Reshaping a nanobody against a bacterial transglycosylase

The starting design was a 119-residue nanobody that lay across a mostly helical patch of a bacterial transglycosylase. All complexes described here were modeled, and all binding outcomes were predictions rather than measurements.

Target sequence: MSKILAACLMLAAQTYSVPPAVMLGILQVEGGNVGQQVKNTNGTYDLGPMQINTIWIPQLADYWGVDNGTAARWVRDDACTNMGVAAWILRGHIDQSGSLSTAIAHYHSKTPSKGYGYRAKVVESMRKNGLIKSASR

Starting nanobody: QLQLVESGGGLVQAGGSLRLSCTASGRLLLMGWFRQGPGKEREFVALINTRVGVTYYADSVKGRFTISRDNAKNTLYLQMNSLKSEDTAVYYCAAARGLTFNADLWQYWGKGTRVTVSS

Predicted starting complex, target first:
């Protein structure tokens, strides 16, 4: 992970009071890169390192006072913007559910079967990287 | 409509210290300092995240420069110690609505204050 990407992850986690280890776990599961744009079957795109879905772009554009195209380019192409948006999304899910564990699932999908599978991947990634204790097995 | 006004620049000998000030008409998520040396692009120096109070520094200035903010006066400071000739630049106070180190995404800028470090 580059120095800039690591700094952006830490700044984002601190800004929105989310655990940096969780942010790193999500990054590793998403596997995205700065500048990346991945088309989804529903016509949306996933952008950048944290694979931010374009459904969030209109709200971000309004908040930042820019057009949707500019907001999308910022999220896709700027590492700190991308990480900051990811942390902001995760914080929203934490606040809505009252649970970090539930929020990790909701970051991917509020559909339980999809969200829980995703959460399992994130937790396993964190465990593999020594960011949390090994699960009881 | 954020307005930013820098002061405190000047000529200083290498090894010396200088304190820059920036008076602001308000606050955004990030407030910070950038600099532009002769023939170079504008580069990040330091920021403070006004939401949580944490600071971040470019590697080239870490340990020598300290950013701080006086909330009551809406004033941002850059304390510059152990100055080197490569610190010679126009220093800009700036603010951003989102998280970024990229100058192109920072929306509000002061006019700059010149710092010259002589050998």
């Amino acid at each position: 992970m580059s120095k800039i990407l690591a700094a952006c992850l830490m700044l984002a986690a601190q800004t929105y009071s989310v655990p940096p280890a969780v942010m790193l776990g999500i990054l590793q599961v998403e596997g995205g890169n700065v500048g990346q744009q991945v088309k989804n079957t529903n016509g949306t795109y996933d952008l950048g390192p944290m694979q931010i879905n374009t459904i969030w772009i209109p709200q971000l554009a309004d908040y930042w006072g820019v057009d949707n195209g500019t907001a999308a380019r910022w999220v896709r192409d700027d590492a700190c913007t991308n990480m900051g948006v990811a942390a902001w999304i995760l914080r929203g899910h934490i606040d809505q559910s009252g649970s970090l564990s539930t929020a990790i699932a909701h970051y991917h999908s509020k559909t339980p079967s999809k969200g829980y599978g995703y959460r399992a991947k994130v937790v396993e990634s964190m465990r593999k990287n020594g960011l949390i204790k090994s699960a009881s097995r | 409509q954020l307005q930013l006004v820098e002061s405190g620049g000047g000529l200083v000998q290498a090894g010396g210290s200088l304190r820059l000030s920036c008076t602001a008409s308000g606050r955004l998520l990030l407030m910070g300092w950038f600099r532009q040396g002769p023939g170079k692009e504008r580069e990040f120096v330091a920021l403070i995240n006004t939401r949580v109070g944490v600071t971040y520094y470019a590697d080239s200035v870490k340990g020598r420069f300290t950013i701080s903010r006086d909330n009551a006066k809406n004033t941002l400071y850059l304390q510059m110690n152990s100055l080197k000739s490569e610190d010679t630049a126009v220093y800009y106070c700036a603010a951003a609505r989102g998280l970024t180190f990229n100058a192109d995404l920072w929306q509000y800028w002061g006019k700059g204050t010149r710092v010259t470090v002589s050998s």

Numbering runs sequentially along each chain and follows no antibody scheme. Binder L99 and F101 sat centrally, against target L11 and C80. To one side, binder L29, N49, R51 and V52 gathered around target T15. To the other, binder R97, L105 and Q107 met the target tryptophans W64 and W74. Each round altered the best design so far, called the template.

Round 1 made the binder replacements N49→Q, Y56→I and F101→V. N49 had hydrogen-bonded to target T15, Y56 had touched A7, and F101 had covered A7, C8, L11 and C80. The set was computed to be strongly unfavorable. Q49 kept the hydrogen bond, and both it and I56 reached target L11, but V101 touched only I4, while binder R51 and V52 lost packing against T15. Valine was probably too short to cover the patch the ring had occupied.

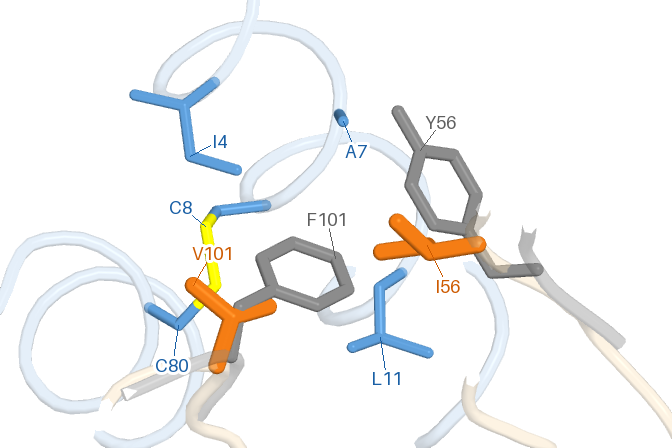
F101→V and Y56→I near target I4, A7, C8, L11 and C80, with old side chains gray, new ones orange and target residues blue. In every panel, a dashed line is a polar contact in that particular model; the discussion ignores those that don't recur across predictions.

Round 2 combined L47→Q, L105→K and Q107→P. L47 had no steady partner, L105 had rested on target W74 and D78, and Q107 had hydrogen-bonded to the W64 backbone. This was computed to be highly unfavorable, and the variant could not be placed reliably. Lysine may have suited the tryptophan surface poorly, and proline cannot supply glutamine's hydrogen bond.

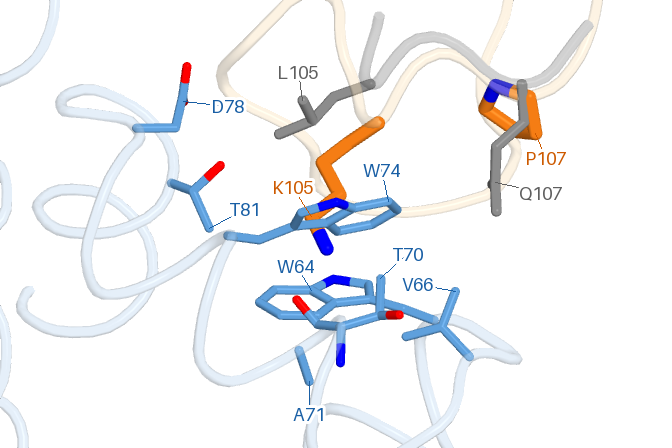
L105→K and Q107→P laid onto the template's pose, near target W64, W74 and D78.

Round 3 tried L29→K, G98→S and L99→I. L29 had touched target T15, and G98 had grazed W64. L99 had nestled among target L11, A12, T15 and C80, its backbone hydrogen-bonded to T81. The combination was computed to be very unfavorable, with no dependable binding arrangement. Isoleucine branches closer to the backbone than leucine and perhaps fitted that site badly.

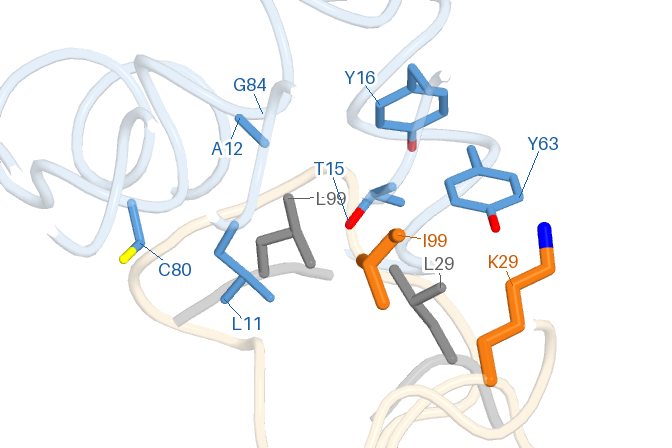
L99→I and L29→K laid onto the template's pose, near target L11, A12, T15 and C80.

In round 4, Y56→V, R97→S, F101→V and L105→V shortened side chains that had touched target A7, W64, the patch around C8, and W74, respectively. Together they were computed to be strongly unfavorable. No clear pose emerged, plausibly because packing was thinned across so much of the interface.

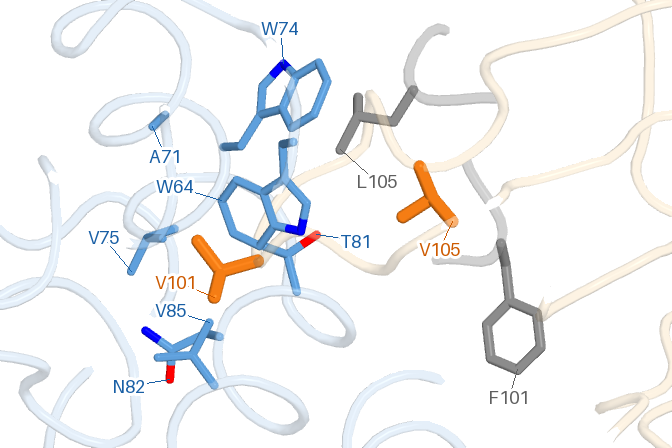
F101→V and L105→V overlaid on the template's pose, with target W64, W74 and T81.

Round 5 introduced L29→F, N49→S, R97→Y and L105→A. The first two positions had contacted target T15, R97 had lain on W64, and L105 on W74 and D78. The outcome was computed to be markedly unfavorable, and the binder's placement was uncertain. Alanine's short reach toward W74 was one possible cause.

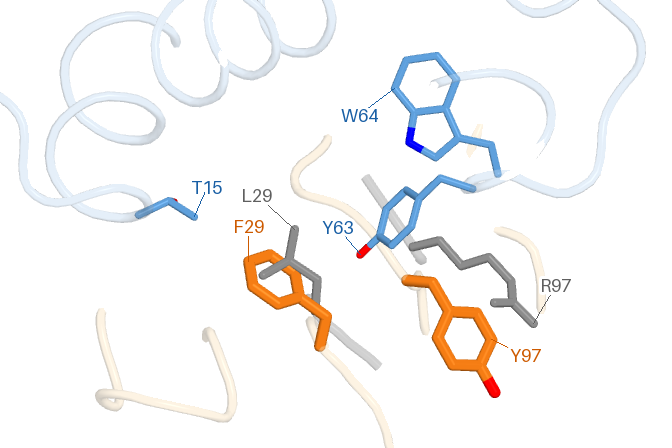
R97→Y and L29→F overlaid on the template's pose, with target T15, Y63 and W64.

Round 6 paired R51→I with L99→W. R51 had touched target T15 and Y16 and hydrogen-bonded to the T15 backbone, while L99 had occupied the site by L11 and C80. The pair was computed to be highly unfavorable and gave no trustworthy pose. Tryptophan's bulk, the loss of arginine's contacts, or both could have been responsible.

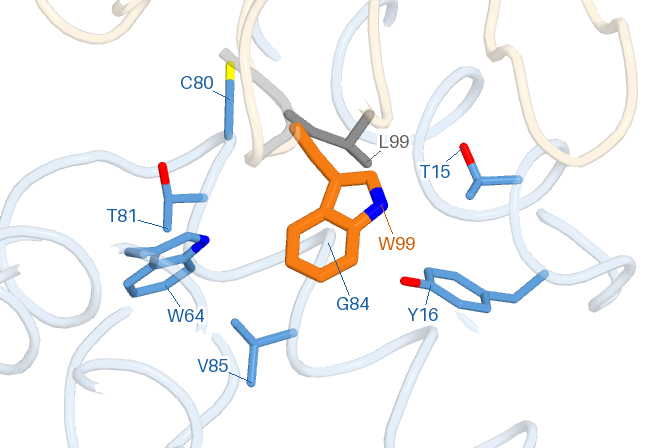
L99→W with target T15, Y16, W64, C80 and T81.

Round 7 made L29→F, L99→V, T100→R and F101→W. L29 had touched target T15, L99 and F101 had shared L11 and C80, and T100 had hydrogen-bonded to D78. These replacements were computed to be strongly unfavorable, leaving the pose unresolved. Although arginine can pair with aspartate, resizing three consecutive residues probably spoiled the loop's fit.

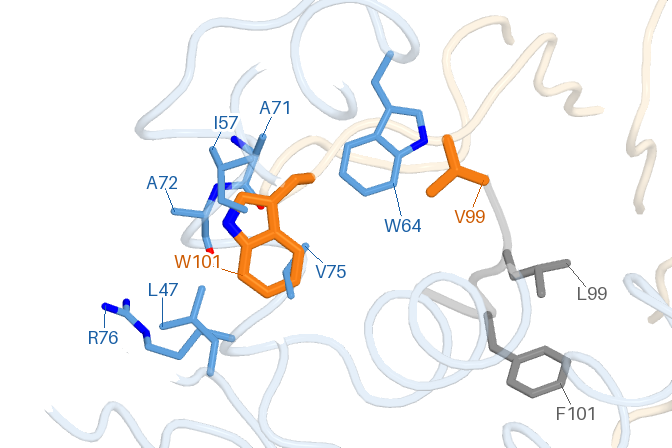
L99→V and F101→W laid onto the template's pose, with target W64, A71 and V75.

Round 8 tested R97→P and Q107→L. Both old residues had met target W64, R97 by packing and Q107 by a hydrogen bond to its backbone. The pair was computed to be favorable and entered the template. P97 touched both target W64 and W74, and L107 lay against W74, although binder L99 lost its contact with T15. Nonpolar cover for the tryptophan rings apparently outweighed the lost hydrogen bond, but neither replacement was tested alone.

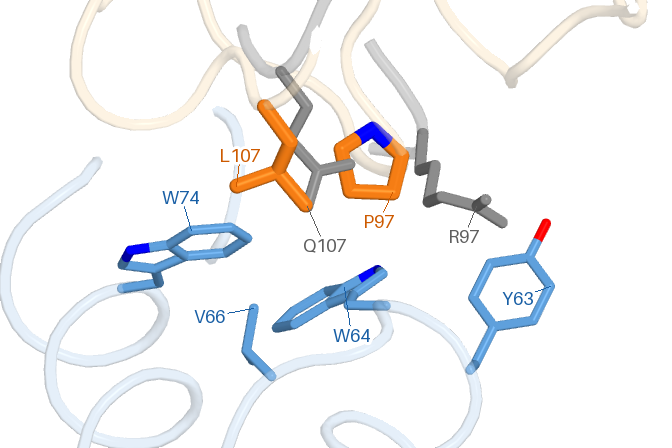
R97→P and Q107→L with target Y63, W64, V66 and W74.

Round 9 applied P97→A and L99→W. P97 had spanned the two target tryptophans, and L99 had touched L11, A12, C80 and G84. The change was computed to be very unfavorable. A97 retained only W64. W99 kept the backbone bonds to target T81 and touched L11, T15 and C80, but no longer A12 or G84. Binder L29 and R51 lost their hold on T15, suggesting that the large ring crowded its neighbors.

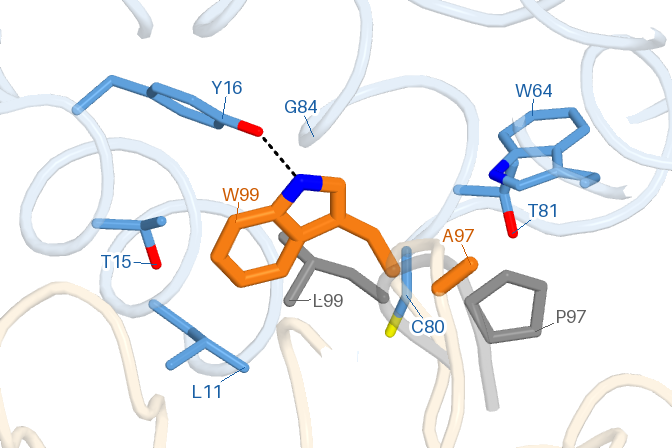
L99→W and P97→A with target L11, T15, W64, C80 and T81.

Round 10 brought Y56→A, F101→I and L105→K. In the template, Y56 had touched target A7, F101 had met C8 and C80, and L105 had met W74 and D78. The trio was computed to be strongly unfavorable, without a reliable pose. As in round 2, a charge at position 105 was suspect, though removing two aromatic rings could also have mattered.

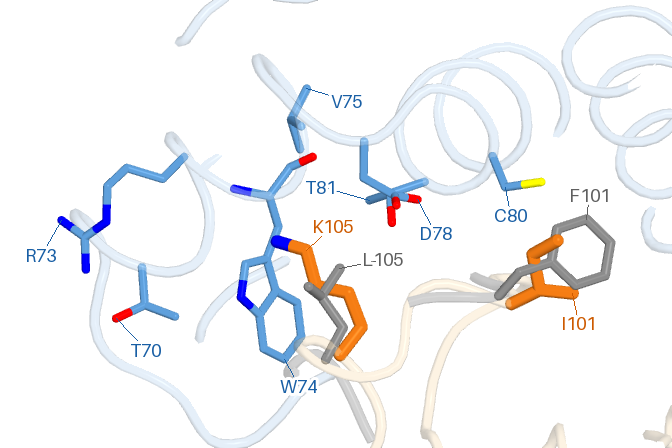
L105→K and F101→I overlaid on the template's pose, with target W74, D78 and C80.

Round 11 combined L29→F, N49→I and F101→M. L29 had leaned on target T15, N49 had hydrogen-bonded to it, and F101 had touched C8 and C80. This set was computed to be favorable, and all three were carried forward. F29 and I49 both packed against T15, while M101 only brushed the patch around C8. Binder Y56 gained target L11, and R51 lost its packing on T15 and Y16. Nonpolar contact around T15 may have helped, but the contacts did not clearly explain the gain.

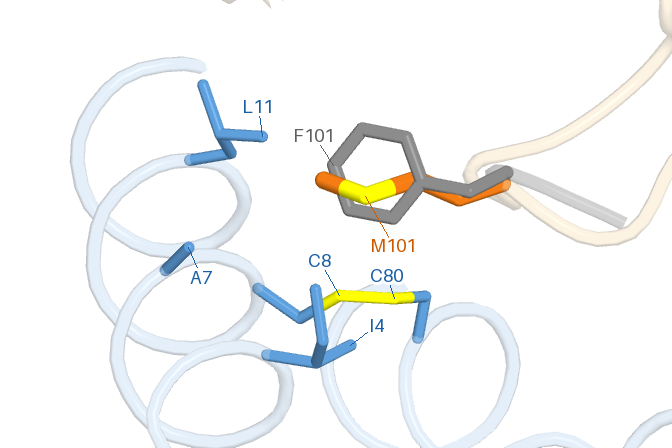
F101→M with target I4, A7, C8, L11 and C80.

Round 12 tried R51→F, P97→M, M101→V and L105→V. R51 by then had no steady partner and M101 only glancing ones, whereas P97 had touched target W64 and W74, and L105 had touched W74 and D78. The result was computed to be highly unfavorable, with no settled placement. Disturbed packing on the tryptophans was a plausible reason.

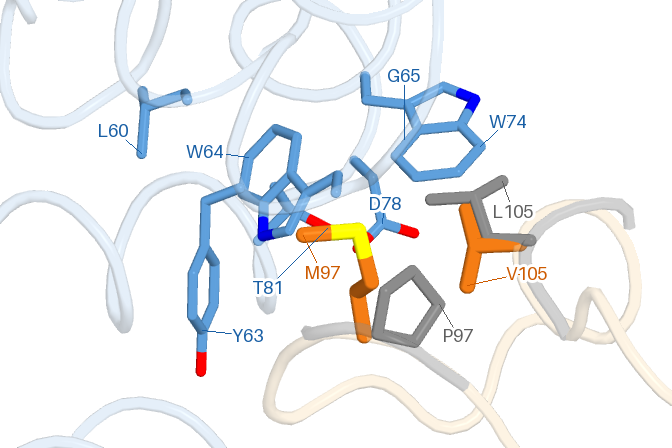
P97→M and L105→V laid onto the template's pose, with target W64, W74 and D78.

Round 13 made R51→Y, V54→N, P97→Y and L99→W. R51 had lacked a stable contact, V54 had touched target Q14, P97 the tryptophans, and L99 the site formed by L11, A12 and C80. The set was computed to be markedly unfavorable, and no convincing pose was found. Large rings at both 97 and 99 may have overfilled the interface.

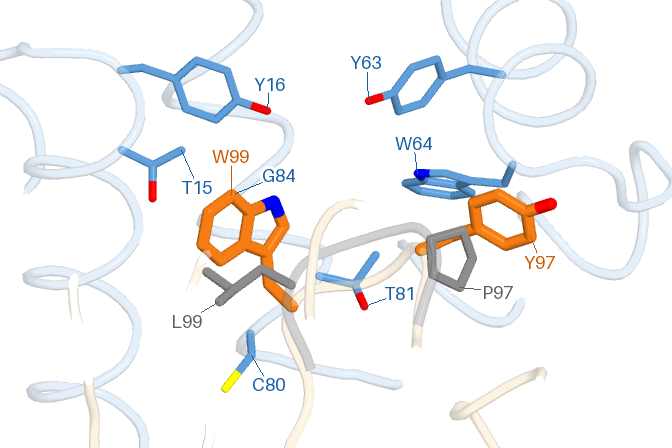
L99→W and P97→Y overlaid on the template's pose, with target T15, W64, C80 and T81.

In round 14, P97→G and L99→D replaced the residues lying on target W64 and W74 and on L11, A12 and C80, respectively. The pair was computed to be strongly unfavorable and could not be positioned with confidence. Glycine probably loosened the loop, while aspartate would have been costly to bury among nonpolar side chains.

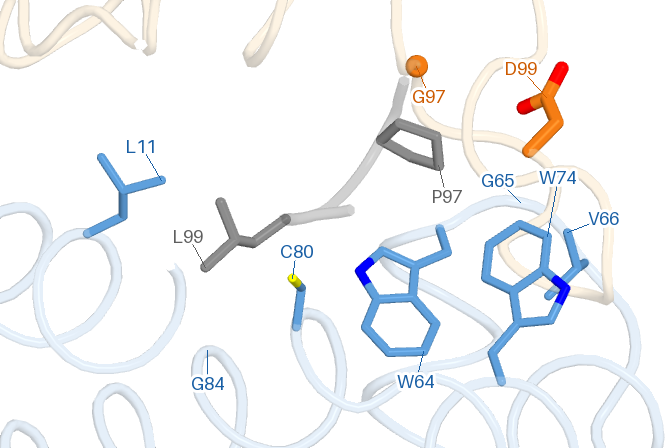
L99→D and P97→G laid onto the template's pose, with target L11, W64, W74 and C80.

Round 15 introduced F29→K, L30→T, G98→P and W106→Y. F29 had touched target T15 and G98 had grazed W64, while L30 and W106 had no steady partners. The combination was computed to be favorable and became the template. K29 hydrogen-bonded to target Y16, and P98 packed against W64, W74 and T81. T30 and Y106 made no lasting contact. A second proline may have stiffened the loop while filling space beside the tryptophans, though its effect was not isolated. K29 had also appeared in round 3, a reminder that an unfavorable set can contain an acceptable residue.

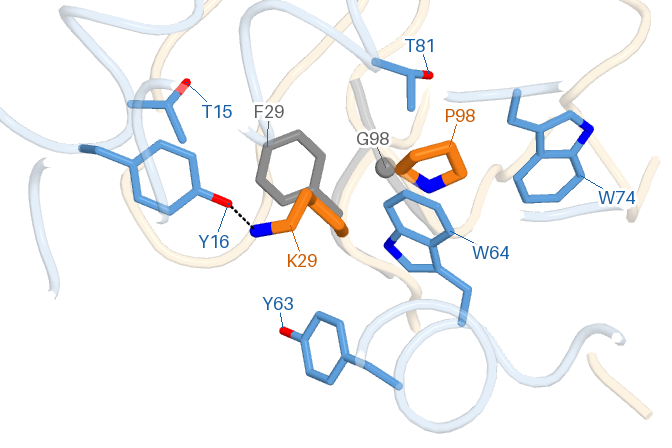
G98→P and F29→K with target T15, Y16, W64, W74 and T81.

The round 15 design was the best overall, computed to be far more favorable than the start, with a confidently modeled interface. It carried L29→K, L30→T, N49→I, R97→P, G98→P, F101→M, W106→Y and Q107→L.

Final nanobody: QLQLVESGGGLVQAGGSLRLSCTASGRLKTMGWFRQGPGKEREFVALIITRVGVTYYADSVKGRFTISRDNAKNTLYLQMNSLKSEDTAVYYCAAAPPLTMNADLYLYWGKGTRVTVSS

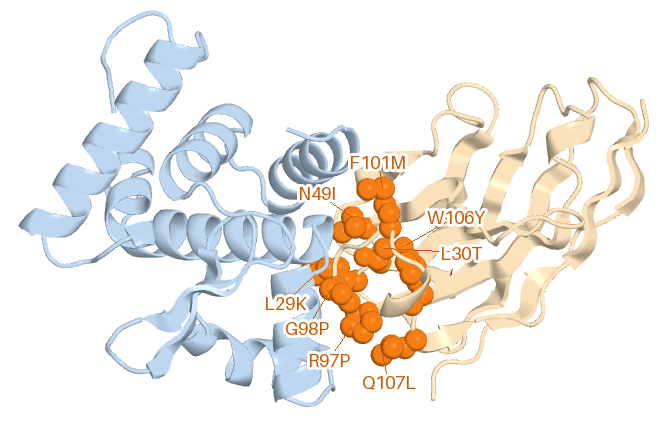
The whole final complex, with the target pale blue, the binder pale orange and side chains that differ from the start as orange spheres.

The predictions favored a binder that covered target W64 and W74 with nonpolar side chains of modest size: prolines at 97 and 98 and leucines at 105 and 107. At the center they favored binder L99 against target L11, A12 and C80, with its backbone bonded to T81 and the neighboring binder T100 bonded to D78. Binder L47, V52, V54 and Y56 supplied packing along the target helix from A7 to T15. Position 29 accepted either a nonpolar contact with T15 or a lysine bonded to Y16, and position 101 accepted phenylalanine or methionine.

The predictions disfavored sets that put a bulky, charged or beta-branched residue at 99, a shorter or charged one at 105, or valine, isoleucine or tryptophan at 101, as well as sets that removed P97. Because replacements always came in groups, these preferences were inferred from combinations and remained tentative for any single position.